Q: The target is the 3-isopropylmalate dehydratase small subunit from Burkholderiales.

Target sequence: MEKLVKLNAVAVPLPIDNLDTDQIMPKQFLRGVDKSGLAKGTFFNLRCYPDGTRRPDCVFNKPGYEKAGIIVSSPNFGCGSSREHAVWGLMQIGIRAVIAPSFGEIFYSNCFNNGLLAAKVSREDGEAILEAVSGGKPVSLTIDVASRTISDGSREWPFELSDRHREMLLEGLDMVGSTLKDLDKIQAFRRQHEAAFPWMAGLAGKAKERLEREG

Starting minibinder sequence: SYVRELFRFTVKTAKKLLKKQKKNKKKAEYLMEFIDEQEFLLDSSESDSKEEQKKLIHLIDYIEYKTHKILHN

Backbone model:
């Protein structure tokens, strides 16, 4: 997975409270099982009329925003029932970070598991950042994951990021990947544990053997 | 599913033991944060594919290993 250490990109303002996963990725775009082809569905109802023609007043359709890498939004971004498709769609249109005062919990976890930064800021700082990028002309922000800071070149704002999520982004690891440095030790422990407690091998061991044979 | 039930049992057992930890409290809290996030994602998903089952079996092994290491160091 691609590392995220420092991001400099055009920020697109989306000052919409409770922007839910249906708005990010409408259900009609969830039919495929693979990750490809989600770009056209991402924010479809904001970007297009029902007949598929572009809405000229949507910020994503304006010059300078088509390559935006950062969304600056409002509280509860990504709320509602969430599948990873919303995160995948955002990444397919080039988004690597979302700045907001709060996030839907499932969406928040799925972001880090896919290498998308969900940068949680105070309400006051979120309003200031929105103002900085909403002047009608594209503005770039710099986000430093290591220092947990956002900058527009003249001002700097902190964001919340746990040590574990920070490590995942800096190293380009999903949650399973973060465990793999210990893989040899895990496997050695399992062999030792099964030798000492043979009854445990019956349940988990049989499940593993079945999956490995079939796959 | 059987693997999902085994994972839930592993999580419950590990958290019970880690909450009592005094010597390695910070390491226990770090592992519990990881465990809580995995449990949350599992409860939010209905997937039971072979890939999801392999992932859960690996996570079971990881949690058991790390819990044992924290309890015995």
């Amino acid at each position: 997975m691609e590392k995220l250490v420092k991001l400099n990109a055009v920020a697109v303002p989306l000052p919409i409270d409770n922007l839910d996963t249906d708005q990010i990725m409408p259900k009609q775009f969830l039919r495929g099982v693979d990750k490809s082809g989600l770009a056209k569905g991402t924010f479809f109802n904001l970007r297009c009329y029902p007949d598929g023609t572009r809405r000229p007043d949507c910020v994503f359709n304006k010059p300078g925003y088509e390559k935006a890498g950062i969304i600056v939004s409002s509280p509860n971004f990504g709320c509602g029932s969430s599948r990873e498709h919303a995160v995948w769609g955002l990444m397919q249109i080039g988004i690597r970070a979302v700045i907001a005062p709060s996030f839907g919990e499932i969406f928040y976890s799925n972001c880090f598991n896919n290498g998308l930064l969900a940068a949680k800021v105070s309400r006051e700082d979120g309003e200031a950042i929105l103002e900085a990028v909403s002047g009608g002309k594209p503005v770039s922000l710099t986000i430093d994951v290591a220092s947990r800071t956002i900058s527009d070149g003249s001002r700097e704002w902190p964001f919340e990021l746990s040590d574990r999520h920070r490590e995942m982004l800096l190293e380009g690891l999903d949650m399973v990947g973060s465990t793999l440095k210990d893989l040899d030790k895990i496997q050695a422990f399992r062999r030792q544990h099964e030798a000492a407690f043979p009854w445990m091998a019956g349940l988990a061991g049989k499940a593993k053997e079945r999956l490995e044979r079939e796959g | 599913s059987y693997v999902r039930e085994l994972f839930r049992f592993t999580v419950k057992t590990a958290k019970k033991l880690l909450k009592k930890q005094k010597k390695n409290k910070k390491k226990a809290e770090y592992l519990m944060e990881f465990i809580d996030e995995q449990e949350f994602l599992l409860d939010s998903s209905e997937s039971d594919s072979k890939e999801e089952q392999k992932k859960l079996i690996h996570l079971i092994d990881y949690i058991e290993y790390k819990t044992h290491k924290i309890l015995h160091n």

A: Every structure here is predicted, and every outcome is inferred from those structures rather than measured.

Q: What happens with E37S in the binder's second helix?

A: It is a large predicted loss. Binder Glu37 forms a salt bridge with target Arg164, hydrogen-bonds to Ser109 and His165, and rests against Met175. With serine, the binder cannot be placed reliably on the target. A short, neutral side chain probably cannot reach across this polar site.

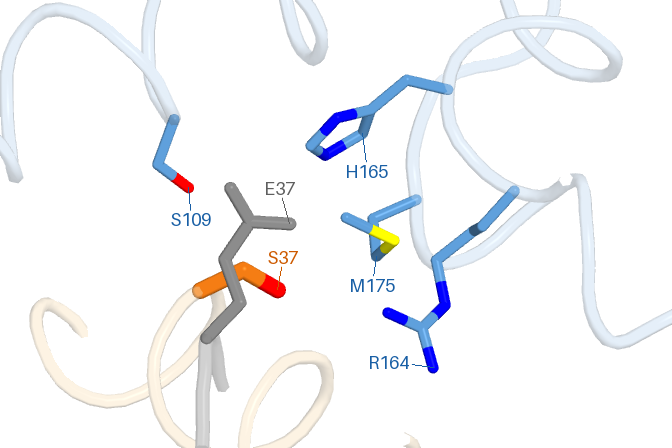
E37S is shown with the old side chain in gray, the new one in orange, and target Ser109, Arg164, His165 and Met175 in blue. These views use one predicted model apiece and draw its polar contacts as dashes; a bond that most other predictions lack is treated as absent in the text.

Q: What about E37L at the same position?

A: This variant comes out far behind in the prediction, again without a dependable binding arrangement. Leucine is closer to glutamate in size but cannot make its hydrogen bonds or salt bridge, which suggests that bulk alone is insufficient. The starting design remains the parent sequence.

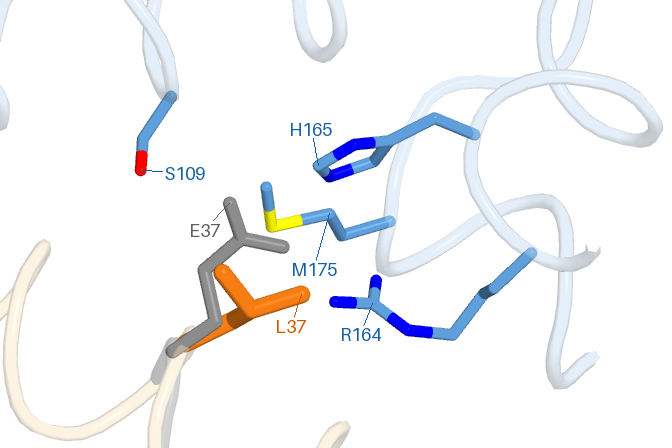
The E37L variant is laid onto the earlier design's pose, beside target Ser109, Arg164, His165 and Met175.

Q: How does D61N, in the third helix, fare?

A: It is computed to be neutral and is not kept. Binder Asp61 forms salt bridges with target Arg190 and Lys208, whereas asparagine only leans against Arg190. Binder Tyr2 also loses its contact with target Leu203, including a backbone hydrogen bond. The charge at position 61 appears dispensable.

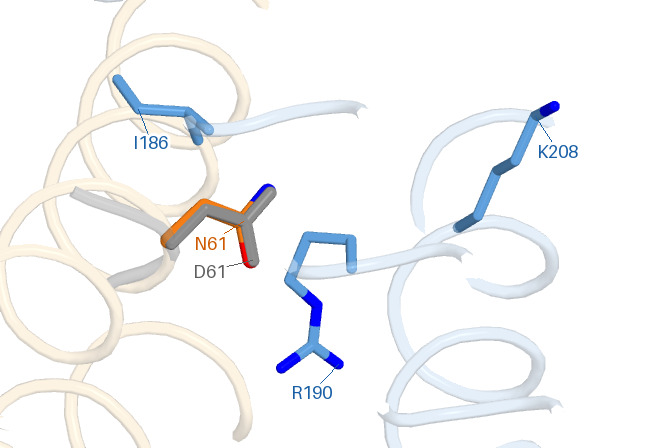
D61N is shown with target Ile186, Arg190 and Lys208.

Q: What does Q38V do in the second helix?

A: It brings a large predicted gain, and this variant becomes the parent sequence. Both glutamine and valine touch target Met175, but a compact, nonpolar side chain may suit methionine better. Next door, binder Glu37 gains close packing with target Arg164 and His165, which may also help. The gain comes even though binder Tyr2 parts from target Leu203 and binder Glu33 loses its salt bridge to target Arg164.

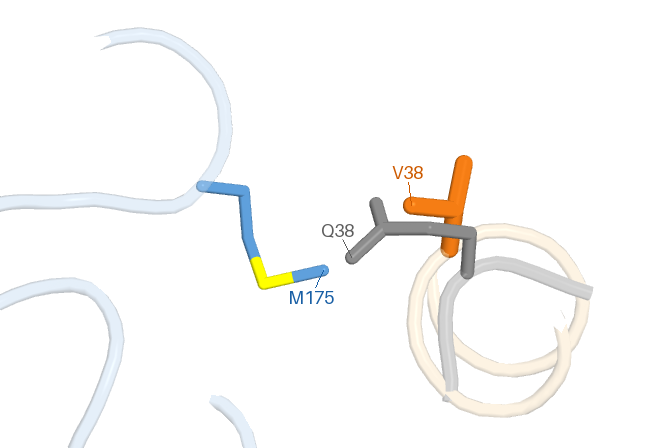
Q38V is shown beside target Met175.

Q: And L41K, a turn farther along that helix?

A: The prediction is about level, so the parent sequence stays. Binder Leu41 lies against target Ser109, while lysine reaches Met175 and forms a salt bridge with Glu84. Other polar contacts appear, including binder Ser44 with target Asn110, but binder Glu37 loses its hydrogen bond to target Ser109, as does binder Tyr30 to target Glu167. These shifts may cancel out.

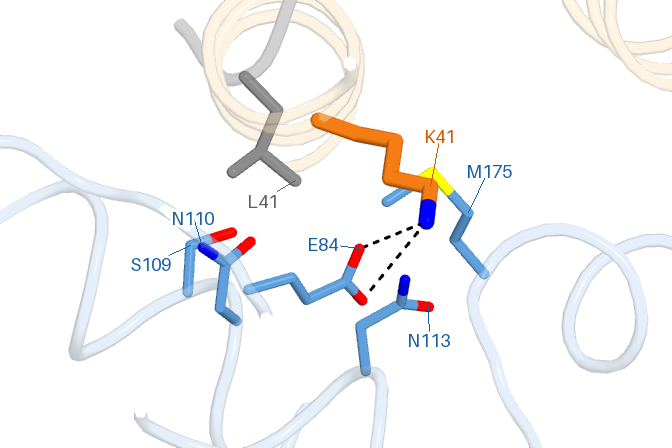
L41K is shown among target Glu84, Ser109, Asn110, Asn113 and Met175.

Q: What comes of K54V in the third helix?

A: There is no clear predicted difference, and it is set aside. Binder Lys54 only grazes target Leu211, and valine has no consistent partner, so there seems to be little at stake here.

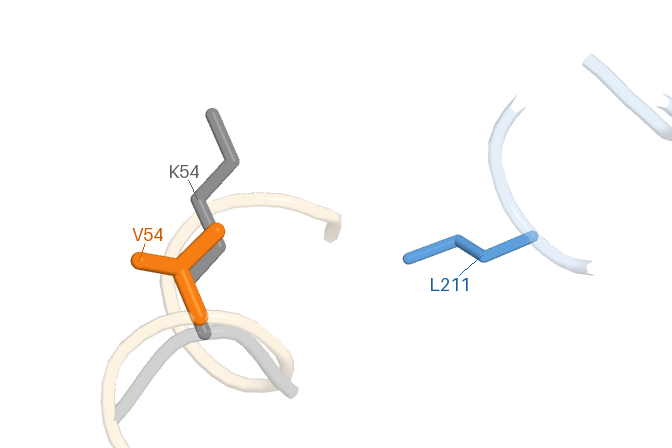
K54V is shown near target Leu211.

Q: How does E37R compare with the parent sequence?

A: It is computed to be strongly unfavorable. Arginine still touches target Met175 and finds a salt bridge with Glu84, but gives up glutamate's links to Ser109, Arg164 and His165. Binder Tyr30 also loses target Glu167, and binder Ser44 loses target Ile106. A positive charge is probably unwelcome beside Arg164, and like serine and leucine, arginine cannot reproduce the acid's interactions. Glu37 stays.

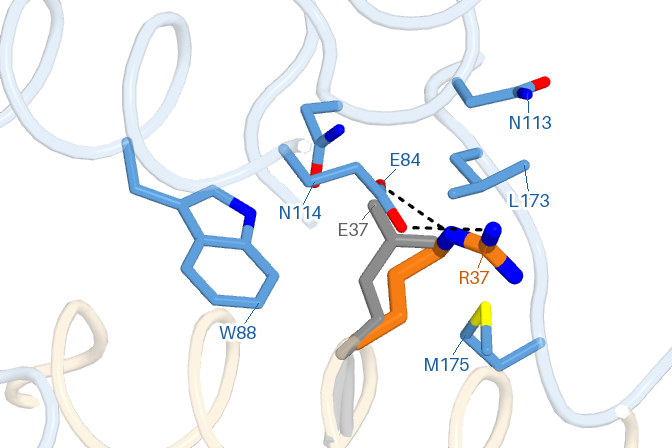
E37R is shown with the old binder laid onto the new pose, near target Glu84, Trp88, Asn113, Asn114, Leu173 and Met175.

Q: What about K54Q?

A: It comes out even in the prediction and is not carried forward. Glutamine loses lysine's faint contact with target Leu211 and gains nothing lasting. Together with the valine result, this suggests a peripheral position.

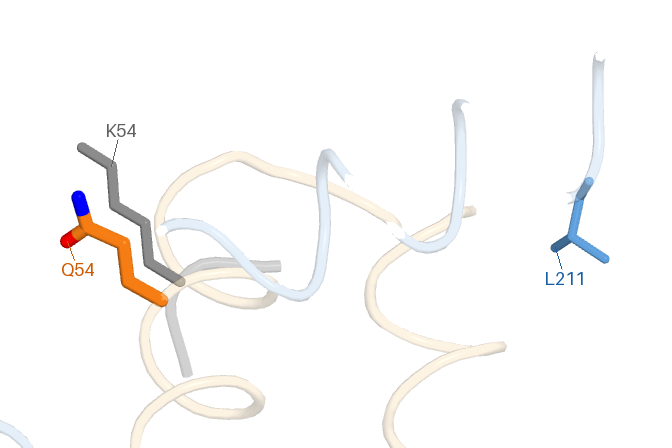
K54Q is shown near target Leu211.

Q: What is the effect of F40I in the second helix?

A: This variant comes out ahead in the prediction and becomes the parent sequence, now carrying Q38V+F40I. Binder Phe40 lies against target Glu105, Ile106 and Ser109, and isoleucine keeps Glu105 and Ile106. Binder Leu41 now also meets target Asn110 and Asn113, and binder Glu46, in a loop, forms a salt bridge with target Arg83, although binder Val38 loses touch with target Met175. The smaller hydrophobic side chain may let its neighbors settle closer.

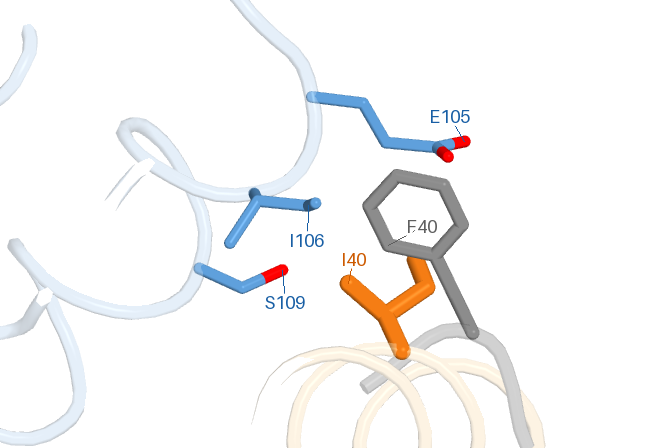
F40I is shown with target Glu105, Ile106 and Ser109.

Q: How does K66L, in the third helix, turn out?

A: Its computed effect is negligible, and the parent sequence stands. Binder Lys66 only brushes target Asp182, and leucine makes no stable contact. Despite their opposite charges, lysine and aspartate apparently contribute little as a pair.

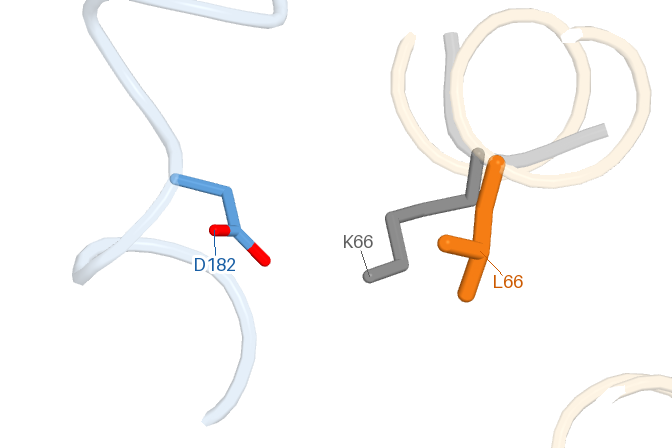
K66L is shown near target Asp182.

Q: And D61E?

A: It is neither a predicted gain nor a loss, so binder Asp61 stays. The longer glutamate keeps the salt bridge to target Lys208 and touches Ala204, but meets Arg190 without a salt bridge. As with asparagine, the exact charge pairing seems to matter little.

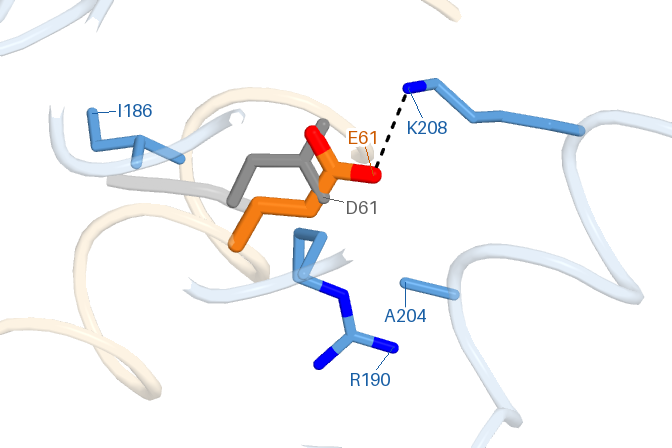
D61E is shown with target Ile186, Arg190, Ala204 and Lys208.

Q: What does E64D do on the same helix?

A: The prediction hardly moves, and the change is dropped. Binder Glu64 forms a salt bridge with target Arg190, while the shorter aspartate only skims Phe189 and Arg190. That bridge appears to add little, perhaps because binder Asp61 can also pair with this arginine.

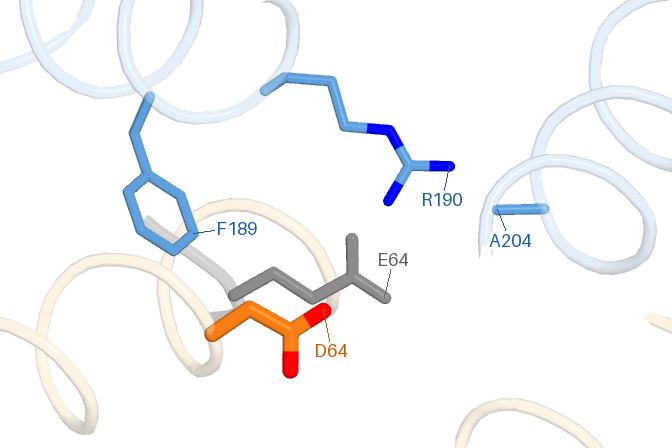
E64D is shown with target Phe189, Arg190 and Ala204.

Q: What happens with Y62Q, also in the third helix?

A: The result is a large predicted loss, so binder Tyr62 stays. Tyrosine and glutamine both lie against target Thr179 and Ile186. Binder Lys66 even gains a salt bridge with target Asp182, and binder Lys69 is no longer close to the like charge of target Lys185. These contacts do not explain the loss. Possibly the broad aromatic ring covers this patch in a way that a slim, polar side chain cannot.

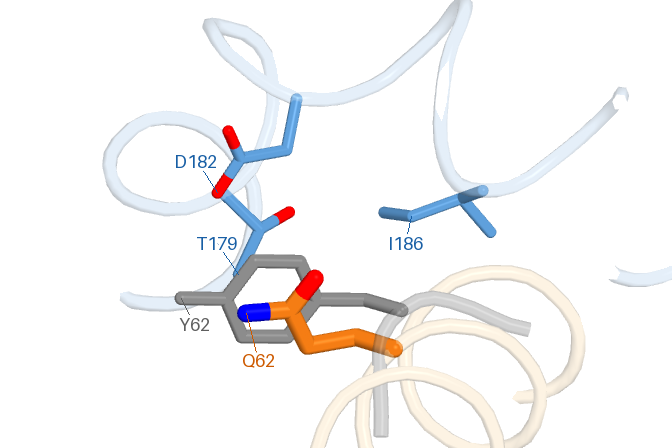
Y62Q is shown with target Thr179, Asp182 and Ile186.

Q: How about F9K in the first helix?

A: It is computed to be about neutral and is not adopted. Binder Phe9 rests on target Leu203, whereas lysine finds no regular partner. This hydrophobic contact seems expendable.

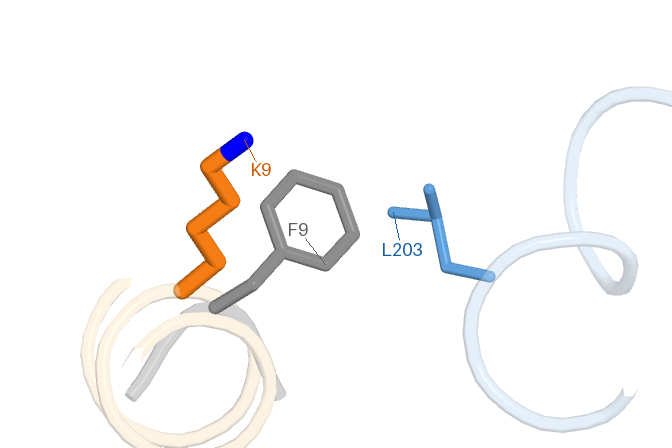
F9K is shown near target Leu203.

Q: What does I40E give?

A: This change is computed to be unfavorable, so binder Ile40 stays. Isoleucine touches target Glu105 and Ile106. Glutamate gains a hydrogen bond to target Ser109, but loses Ile106 and puts a negative charge beside Glu105. Repulsion and lost hydrophobic contact probably outweigh the new bond.

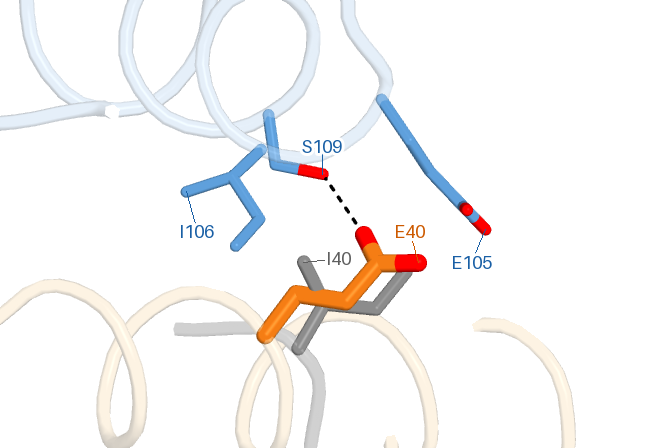
I40E is shown with target Glu105, Ile106 and Ser109.

Q: And F9L?

A: It roughly ties with the parent sequence in the prediction and is not kept. Leucine, though hydrophobic, does not hold phenylalanine's contact with target Leu203. The salt bridge from binder Glu46 to target Arg83 also disappears, suggesting that neither interaction is essential.

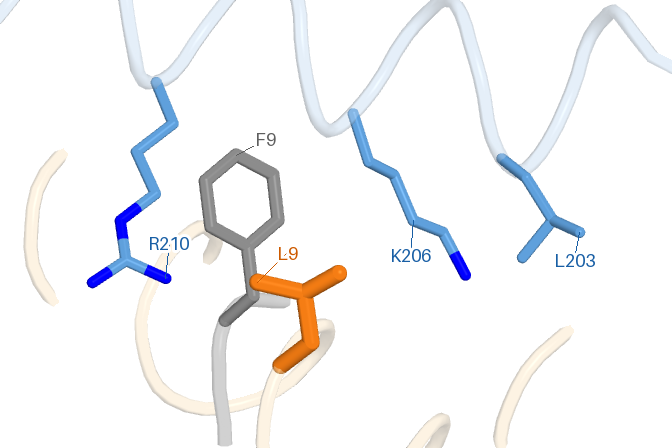
F9L is shown with target Leu203, Lys206 and Arg210.

Q: How does F34Y fare in the second helix?

A: The predicted outcome is essentially unchanged, so binder Phe34 stays. Phenylalanine sits against target Arg164, Met175 and Thr179. Tyrosine loses Thr179 but adds a hydrogen bond to the Met175 backbone. Binder Glu46 also parts from target Arg83, and binder Leu59 from target Val176, so the new bond may simply offset the losses.

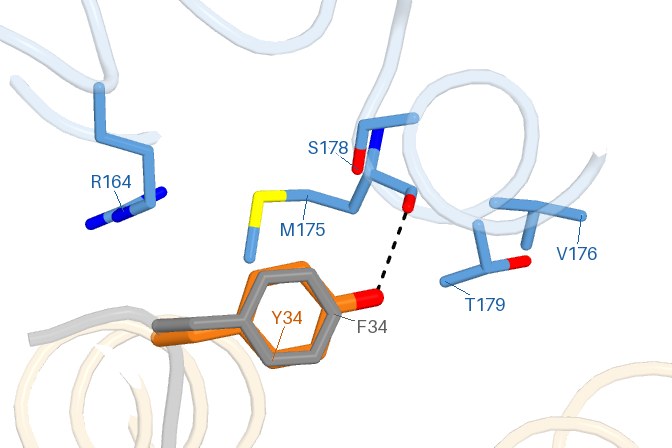
F34Y is shown with target Arg164, Met175, Val176, Ser178 and Thr179.

Q: Which design is best overall?

A: The Q38V+F40I variant, which comes out far ahead of the starting design in the prediction and has a confidently modelled interface.

Its sequence is: SYVRELFRFTVKTAKKLLKKQKKNKKKAEYLMEFIDEVEILLDSSESDSKEEQKKLIHLIDYIEYKTHKILHN

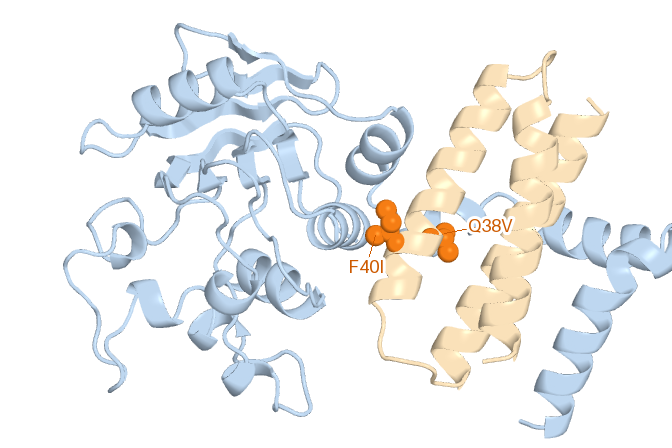
The whole complex is shown with the target in pale blue, the binder in pale orange, and the Q38V+F40I side chains as orange spheres.

Q: What does this target want from a binder?

A: The predictions favor an interface carried by the binder's second and third helices. On the second, they favor glutamate at position 37, facing target Ser109, Arg164 and His165. Around it they prefer branched, nonpolar side chains: valine over glutamine at 38, and isoleucine over phenylalanine at 40, against target Glu105 and Ile106. Either phenylalanine or tyrosine serves at binder position 34, beside target Arg164 and Met175.

On the third helix, they favor tyrosine at 62, over target Thr179 and Ile186. Binder Tyr65 and His68 extend that surface to target Phe189, though no variant tests them. Binder positions 9, 41, 54, 61, 64 and 66 tolerate the changes examined, and an extra salt bridge does not by itself promise a predicted gain.

The changes to avoid, according to the predictions, are replacing binder Glu37 with a small, hydrophobic or positive residue, trading the ring of binder Tyr62 for glutamine, and putting an acid at binder position 40 beside target Glu105.